Designing a nanobody against thioredoxin

The target is thioredoxin from Eubacteriales: MKILELTEQNFEQYVMHSEKPVIVDFYAPWCAPCKSMAPVLEELSSEHPDCPIGKVNVDEYPNLAREFQVMSVPTFFLIKNGKPEKRVTGAVKKSELEKWCIQAES

The starting nanobody, numbered sequentially along its chain: QVQLVESGGGLVQPGGSLRLSCAASRSIESISIVGWYRQAPGKERESVASHWLLSSTYYADSVKGRFTISRDNAKNTVYLQMNSLKPEDTAVYYCTTFSLASMEESWGQGTQVTVSS

The two are predicted to dock like this:
Amino acid sequence: MKILELTEQNFEQYVMHSEKPVIVDFYAPWCAPCKSMAPVLEELSSEHPDCPIGKVNVDEYPNLAREFQVMSVPTFFLIKNGKPEKRVTGAVKKSELEKWCIQAES
Amino acid sequence: QVQLVESGGGLVQPGGSLRLSCAASRSIESISIVGWYRQAPGKERESVASHWLLSSTYYADSVKGRFTISRDNAKNTVYLQMNSLKPEDTAVYYCTTFSLASMEESWGQGTQVTVSS
């Protein structure tokens, strides 16, 4: 499954209206820790199709970042049924995000 | 912690309108997300509408175009205007607030909305 680039135009459909829990990665293209997370997120996405992953470029969509009160990147949210359930800032292990997907399905 | 009290529920015929109000015990001006959820008997609770700090709004597909969420910071009140009501809108409606800084939520006790002929 491919990681979706989220925009102001598609965020509602793919995140807020998702029937599945969604991980949202707020990132910037020049952010080294964000780049180090890319292969981790690709692997997680392929292993957990029931937990889609999307990413928001904070340089392109600063209002989305502000609505989520994102102060630094990367910042990850788990969103389930239109509600932010988890957040974490900084590069994290794959297992932490994987735990979010597993716990959200129960 | 914010205390929330809903009002405005009741029995209404299909096609009718209701306005739900949610009075908050503190200022809602800086609260990240205010919203409405509903739960019908035997169903899971679902998000109906949310109003975010910079005025983004999100609606469930089933209510889009019929329901409008708003907040009045001067009155510390959240509203849900419900038009063109249908029997499937029958549920207990809950007002909520959510702080993204603390990841804390508050819920009201709920108000019953019944749409029946």

All structures and binding effects here are computed predictions, not measurements.

Round 1. Is replacing the binder's Tyr58 with Leu, in CDR2, tolerated without loss of affinity?

Prediction: Yes, affinity is about unchanged. Tyrosine lies against the target's Phe11, Glu12 and Met16, while the smaller leucine misses Phe11. Hydrogen bonds to the target's Glu67 and His17 and a salt bridge to its Glu12 also disappear, so the contacts do not explain the even result. The starting design remains the baseline.

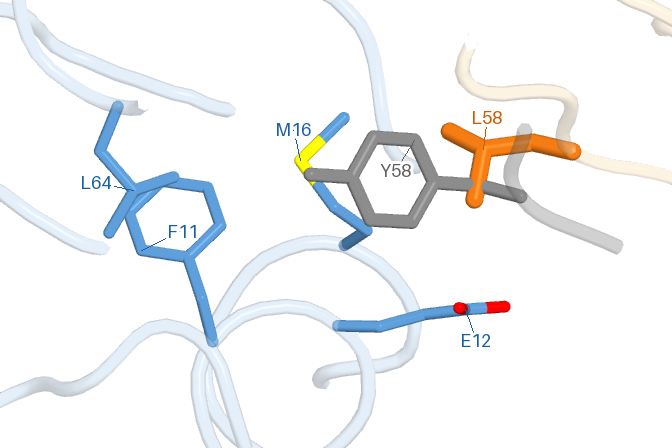
Tyr58 to Leu, with the old side chain in gray, the new one in orange, and the target's Phe11, Glu12 and Met16 in blue. Dashes in these pictures mark polar contacts in a single prediction; the discussion ignores those that don't recur across predictions.

Round 2. Does Trp52 to Leu, in CDR2, make the binder bind better?

Prediction: No, it binds far worse. Tryptophan spans the target's Met16, Glu67 and Phe68, and with leucine no reliable bound arrangement emerges. This largely nonpolar patch probably needs the broad indole ring. The baseline stays.

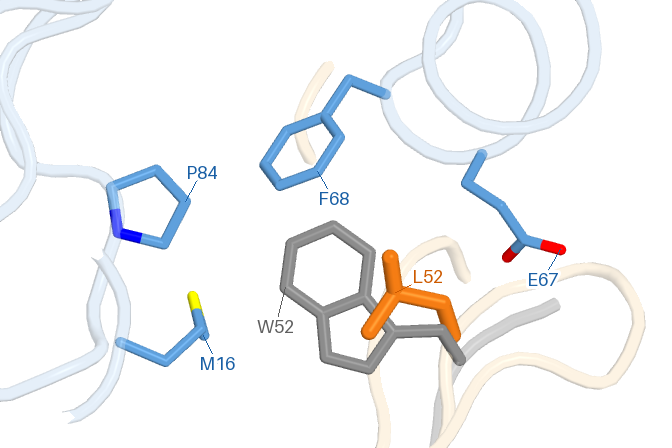
Trp52 to Leu beside the target's Met16, Glu67 and Phe68.

Round 3. Does the Ser56 to Leu variant, in CDR2, bind more tightly than the baseline?

Prediction: Yes, more tightly. Serine hydrogen-bonds to the target's Glu67 through both backbone and side chain. Leucine keeps the backbone bond and reaches the target's Phe11, Met16 and Phe68. Covering these greasy residues seems to outweigh the polar losses, which include the salt bridge from the binder's Lys64 to the target's Glu12. This variant becomes the baseline.

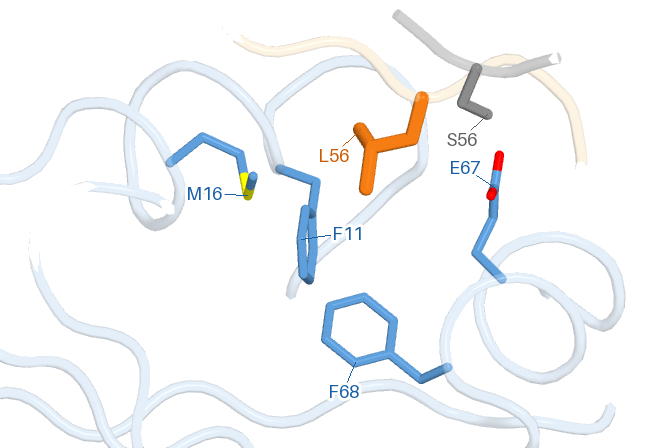
Ser56 to Leu among the target's Phe11, Met16, Glu67 and Phe68.

Round 4. Are the binder replacements Ile33 to Phe, in CDR1, and Tyr58 to Leu tolerated together?

Prediction: No, affinity falls sharply. In the baseline, Ile33 touches the target's Pro84, and Tyr58 its Met16, His17 and Gly82. The variant cannot be placed on the target with any certainty, so neither replacement can be singled out. Both are dropped.

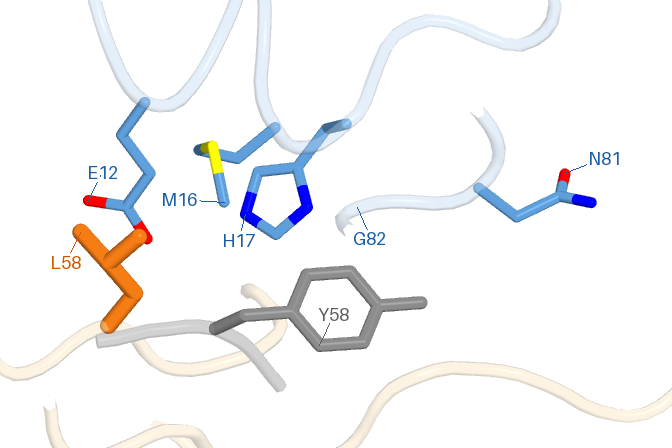
Tyr58 to Leu near the target's Met16, His17 and Gly82.

Round 5. Does Ile33 to Phe, with Phe98 to Ile in CDR3, make the binder bind better?

Prediction: Yes, binding goes up. Phe33 extends from the target's Pro84 to its Lys83, and Ile98 touches both, as the old ring did. The binder's framework residues Tyr37 and Arg45 gain hydrogen bonds to the target's Asn81, though its Leu56 leaves the target's Phe11 and Met16. Enlarging one side chain while shrinking the other may improve the fit along this strand. The pair joins the baseline.

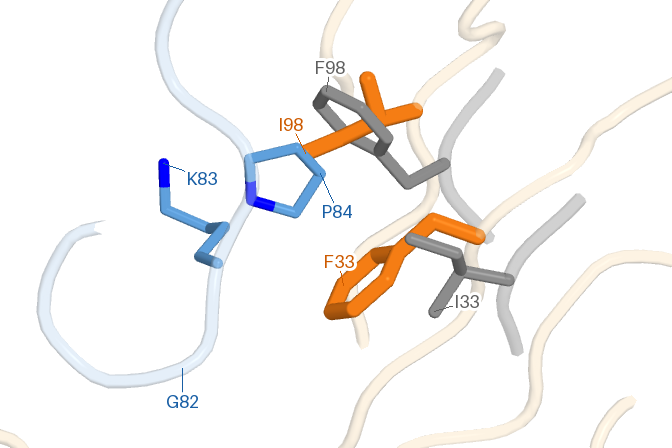
Ile33 to Phe and Phe98 to Ile beside the target's Lys83 and Pro84.

Round 6. Does the Leu53 to Asp variant, in CDR2, bind more tightly than the baseline?

Prediction: No, less tightly. Aspartate keeps leucine's contact and backbone hydrogen bond with the target's Glu67, and adds a hydrogen bond to its Gln69. A negative charge beside a glutamate plausibly costs more than the new bond returns. Leu53 stays.

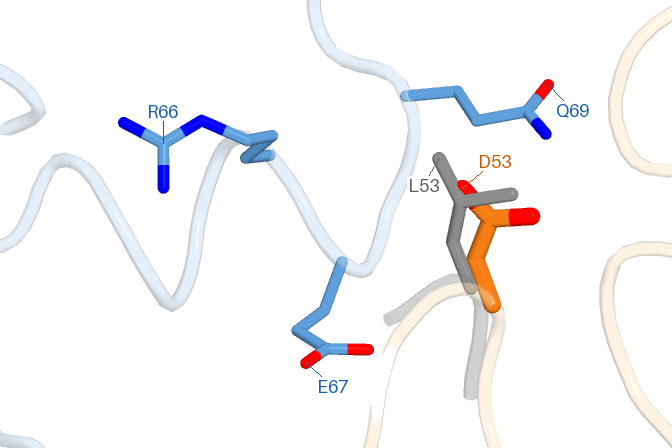
Leu53 to Asp near the target's Glu67 and Gln69.

Round 7. Is the binder's Leu53 to Tyr replacement tolerated without loss of affinity?

Prediction: Yes, with affinity about the same. Tyrosine preserves the interactions with the target's Glu67 and also rests against its Gln69. The position appears to accept a large neutral side chain without rewarding the extra surface. The baseline is unchanged.

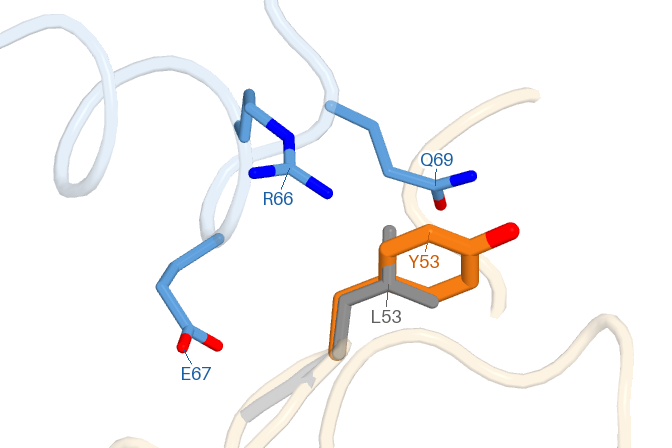
Leu53 to Tyr near the target's Glu67 and Gln69.

Round 8. Does Tyr58 to Leu, with Leu100 to Ile in CDR3, make the binder bind better?

Prediction: No, it binds worse. Leu58 reaches the same target residues as tyrosine: Phe11, Glu12 and Met16. Ile100 still touches the target's Phe77 and Arg87, but gives up Phe68, Pro84 and the backbone hydrogen bond to Arg87. The binder's Trp52 also leaves the target's Met16. Thinner nonpolar contact may be the cause, though the blame cannot be divided. Neither replacement is kept.

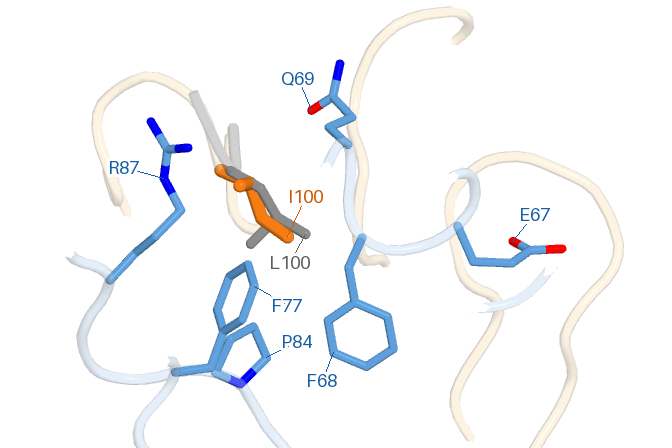
Leu100 to Ile among the target's Phe68, Phe77, Pro84 and Arg87.

Round 9. Does the Ser30 to Arg variant, in CDR1, bind more tightly than the baseline?

Prediction: No, about as tightly. Serine only grazes the target's Gln69, and arginine finds no lasting partner. The position probably lies too far out to matter, and the baseline stands.

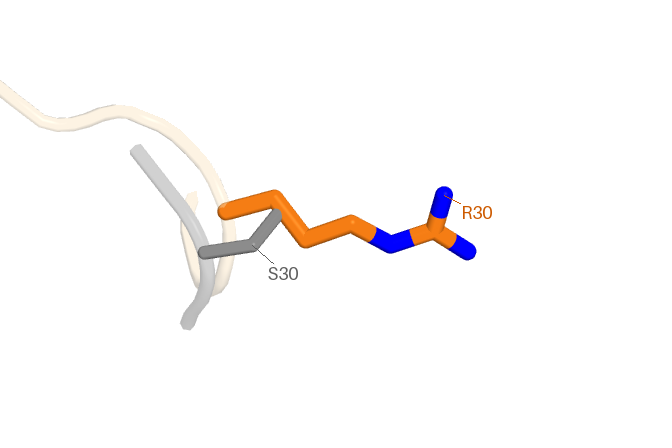
Ser30 to Arg, with no target residue near enough to draw.

Round 10. Are the binder replacements Leu56 to Lys, Leu100 to Ile and Ala101 to Pro tolerated together?

Prediction: Yes, and affinity even improves. Lys56 lies along the target's Glu67 but loses leucine's backbone bond to it. Ile100 keeps the target's Phe68 and Phe77, trading Pro84 and the bond to Arg87 for contact with Gln69. Pro101 settles against the target's Arg87, which alanine only brushed, and the binder's Met103 now reaches the target's Phe77. Proline may stiffen CDR3 in a useful shape, and lysine may suit its acidic neighbour, but the gain belongs to the set. All three enter the baseline.

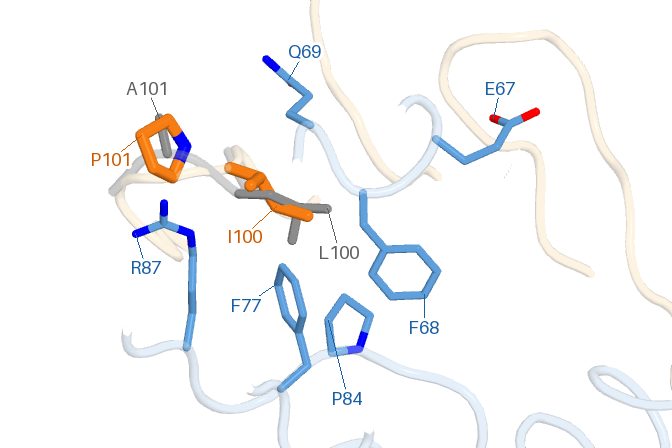
Leu100 to Ile and Ala101 to Pro near the target's Phe68, Gln69, Phe77 and Arg87.

Round 11. Does Pro101 to Leu, in CDR3, make the binder bind better?

Prediction: No, it binds far worse. Leucine abandons the target's Arg87 for its Gln69 and Met71, and the binder's Met103 loses the target's Phe77. A new salt bridge from the binder's Lys56 to the target's Glu8 does not compensate. This suggests that a compact, rigid residue helps seat the loop. Pro101 stays.

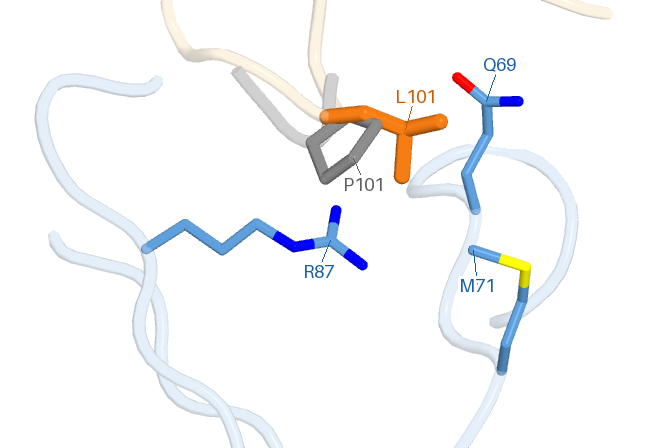
Pro101 to Leu near the target's Gln69, Met71 and Arg87.

Round 12. Does a variant with Phe33 to Ile, plus Ser50 to Ile and Tyr58 to Asp in CDR2, bind more tightly than the baseline?

Prediction: No, far less tightly, and no dependable complex is modelled. In the baseline, Phe33 covers the target's Gly82, Lys83 and Pro84, Ser50 skims its Met16, and Tyr58 meets its Phe11, Glu12 and Met16. Losing aromatic surface, crowding position 50 or placing an acid near the target's Glu12 could each contribute. The baseline holds.

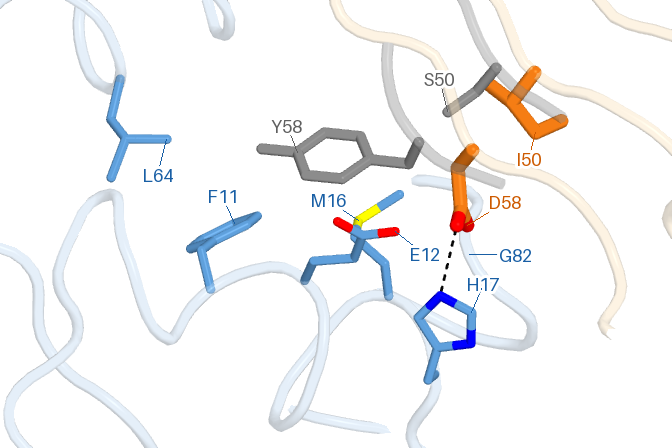
Ser50 to Ile and Tyr58 to Asp near the target's Phe11, Glu12 and Met16.

Round 13. Is the binder's Trp52 to Tyr replacement tolerated without loss of affinity?

Prediction: No, much affinity is lost. Tryptophan bridges the target's Met16, Glu67, Phe68 and Pro84, whereas tyrosine touches only Phe11 and Met16. The binder's Leu53 also loses its backbone bond to the target's Glu67. Together with the leucine result, this suggests that neither greasiness nor a smaller aromatic ring can stand in for indole. Trp52 stays.

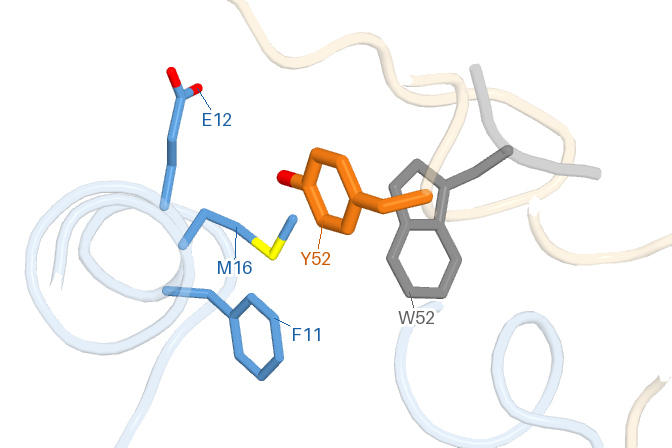
Trp52 to Tyr near the target's Phe11 and Met16, with the old binder laid onto the new pose.

Round 14. Do Ser32 to Asp in CDR1, Leu54 to Gln in CDR2 and Glu105 to Asp in CDR3 make the binder bind better?

Prediction: No, it binds far worse. Asp32 keeps the hydrogen bond to the target's Gln69, and Asp105 keeps the salt bridge to its Lys83. Gln54 still touches the target's Arg66 and Glu67 but loses Asn63, and binder positions 53 and 54 both lose their backbone bonds to Glu67. A loosened CDR2 is a plausible cause, though no replacement is isolated. None is kept.

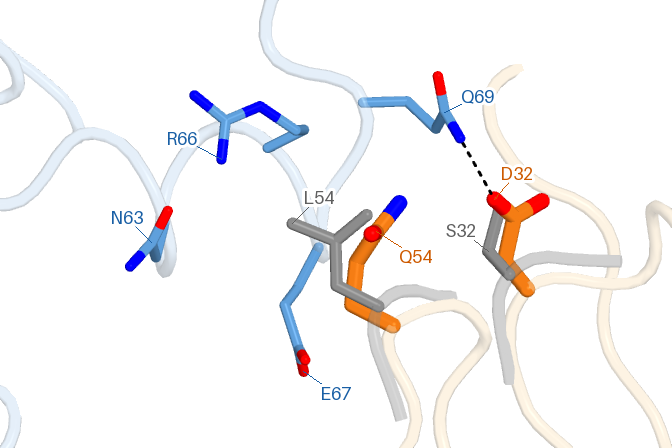
Ser32 to Asp and Leu54 to Gln near the target's Asn63, Arg66, Glu67 and Gln69.

Round 15. Does a variant with Ser50 to Met and Ser55 to His in CDR2, plus Met103 to Glu in CDR3, bind more tightly than the baseline?

Prediction: No, far less tightly, with no trustworthy placement on the target. The serines have only glancing contact with the target's Met16 and Glu67, while Met103 stretches across its Phe77 and Pro84 through Arg87. Glutamate would bring charge onto a partly nonpolar surface near the target's Glu85, but bulk at either serine could also interfere. The baseline stays.

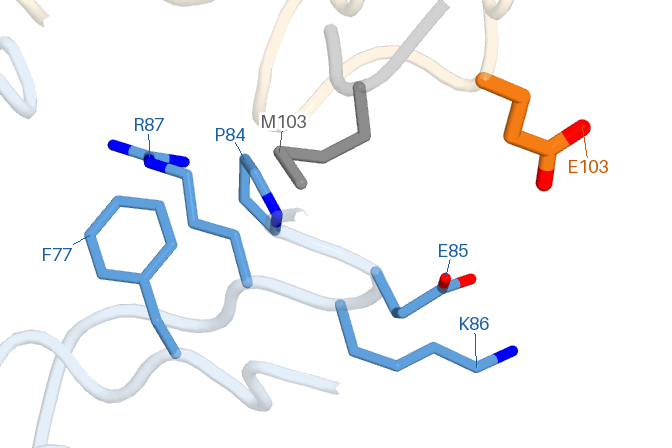
Met103 to Glu beside the target's Phe77 and Pro84 through Arg87, with the variant laid onto the earlier pose.

Round 16. Are the binder replacements Ser32 to Asp and Tyr58 to Glu tolerated together?

Prediction: No, affinity drops steeply. The binder shifts, and Asp32 loses serine's bond to the target's Gln69. Glu58 hydrogen-bonds to the target's His17 instead of covering Phe11, Glu12 and Met16, and the binder's Tyr37 lets go of the target's Asn81. Added negative charge may suit this face poorly. Both are dropped.

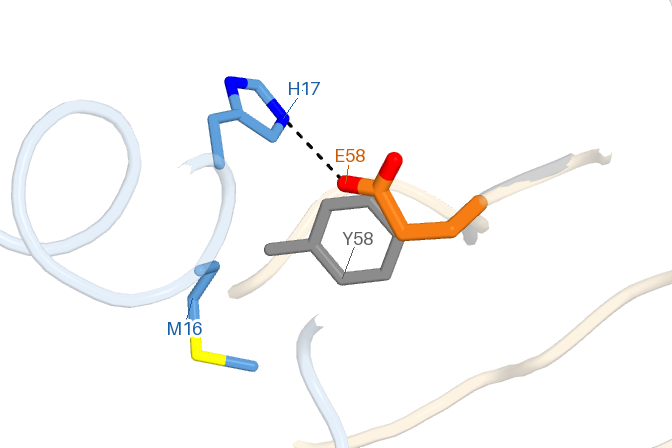
Tyr58 to Glu near the target's Met16 and His17, with the old binder laid onto the new pose.

Round 17. Do Ser50 to Asn and Met103 to Leu make the binder bind better?

Prediction: No, it binds far worse. Position 50 moves from skimming the target's Met16 to skimming its Asn81 and Gly82. Leu103 keeps the target's Pro84, Lys86 and Arg87 but misses Phe77 and Glu85, and the binder's Tyr37 again loses the target's Asn81. Methionine's flexible reach may matter, as may serine's small size. The baseline is retained.

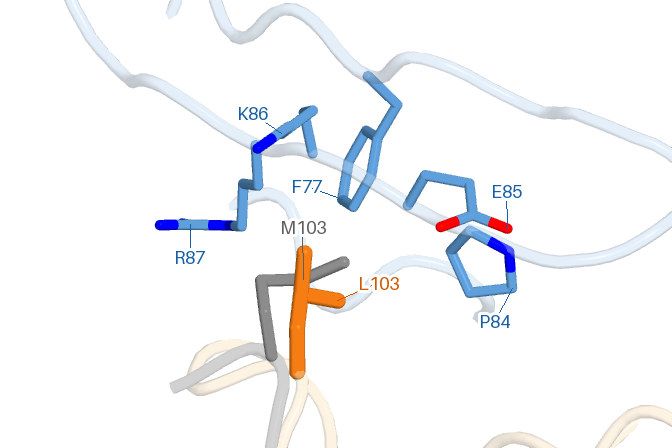
Met103 to Leu beside the target's Phe77, Pro84, Lys86 and Arg87.

The best design overall comes from round 10 and is predicted to bind far better than the start. It carries Ile33 to Phe, Ser56 to Lys, Phe98 to Ile, Leu100 to Ile and Ala101 to Pro.

Its sequence: QVQLVESGGGLVQPGGSLRLSCAASRSIESISFVGWYRQAPGKERESVASHWLLSKTYYADSVKGRFTISRDNAKNTVYLQMNSLKPEDTAVYYCTTISIPSMEESWGQGTQVTVSS

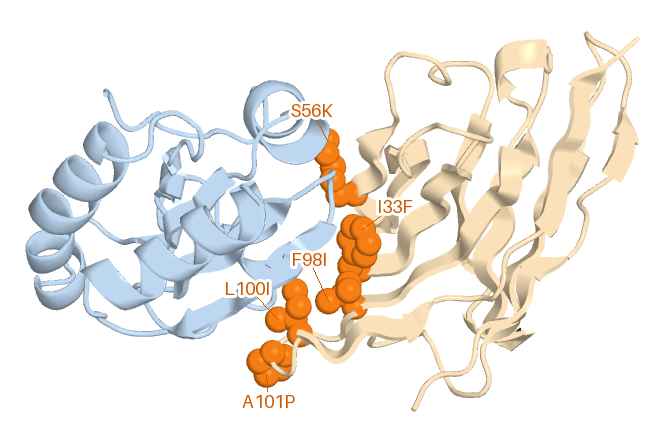
The final complex, with the target in pale blue, the binder in pale orange and side chains that differ from the start as orange spheres.

The predictions favor a binder that covers the target's nonpolar Met16, Phe68, Phe77 and Pro84. The clearest needs are the binder's Trp52, for a broad ring, and Pro101, for a compact residue against the target's Arg87. Supported only in combination are the binder's Phe33 and Ile98 over the target's Lys83 and Pro84, its Ile100 and Met103 at the target's Phe77, its Lys56 beside the target's Glu67, and its Tyr58 over the target's Phe11 and Met16.

Around this core, the favored design has backbone hydrogen bonds from its Leu53 and Leu54 to the target's Glu67, framework bonds to the target's Asn81, and salt bridges from its Lys64 and Glu105 to the target's Glu12 and Lys83. The predictions argue against shrinking Trp52, putting leucine at 101 or putting an acid at 53. Acids at binder positions 32, 58 and 103 and larger residues at 50 also call for caution, although these appear only alongside other replacements.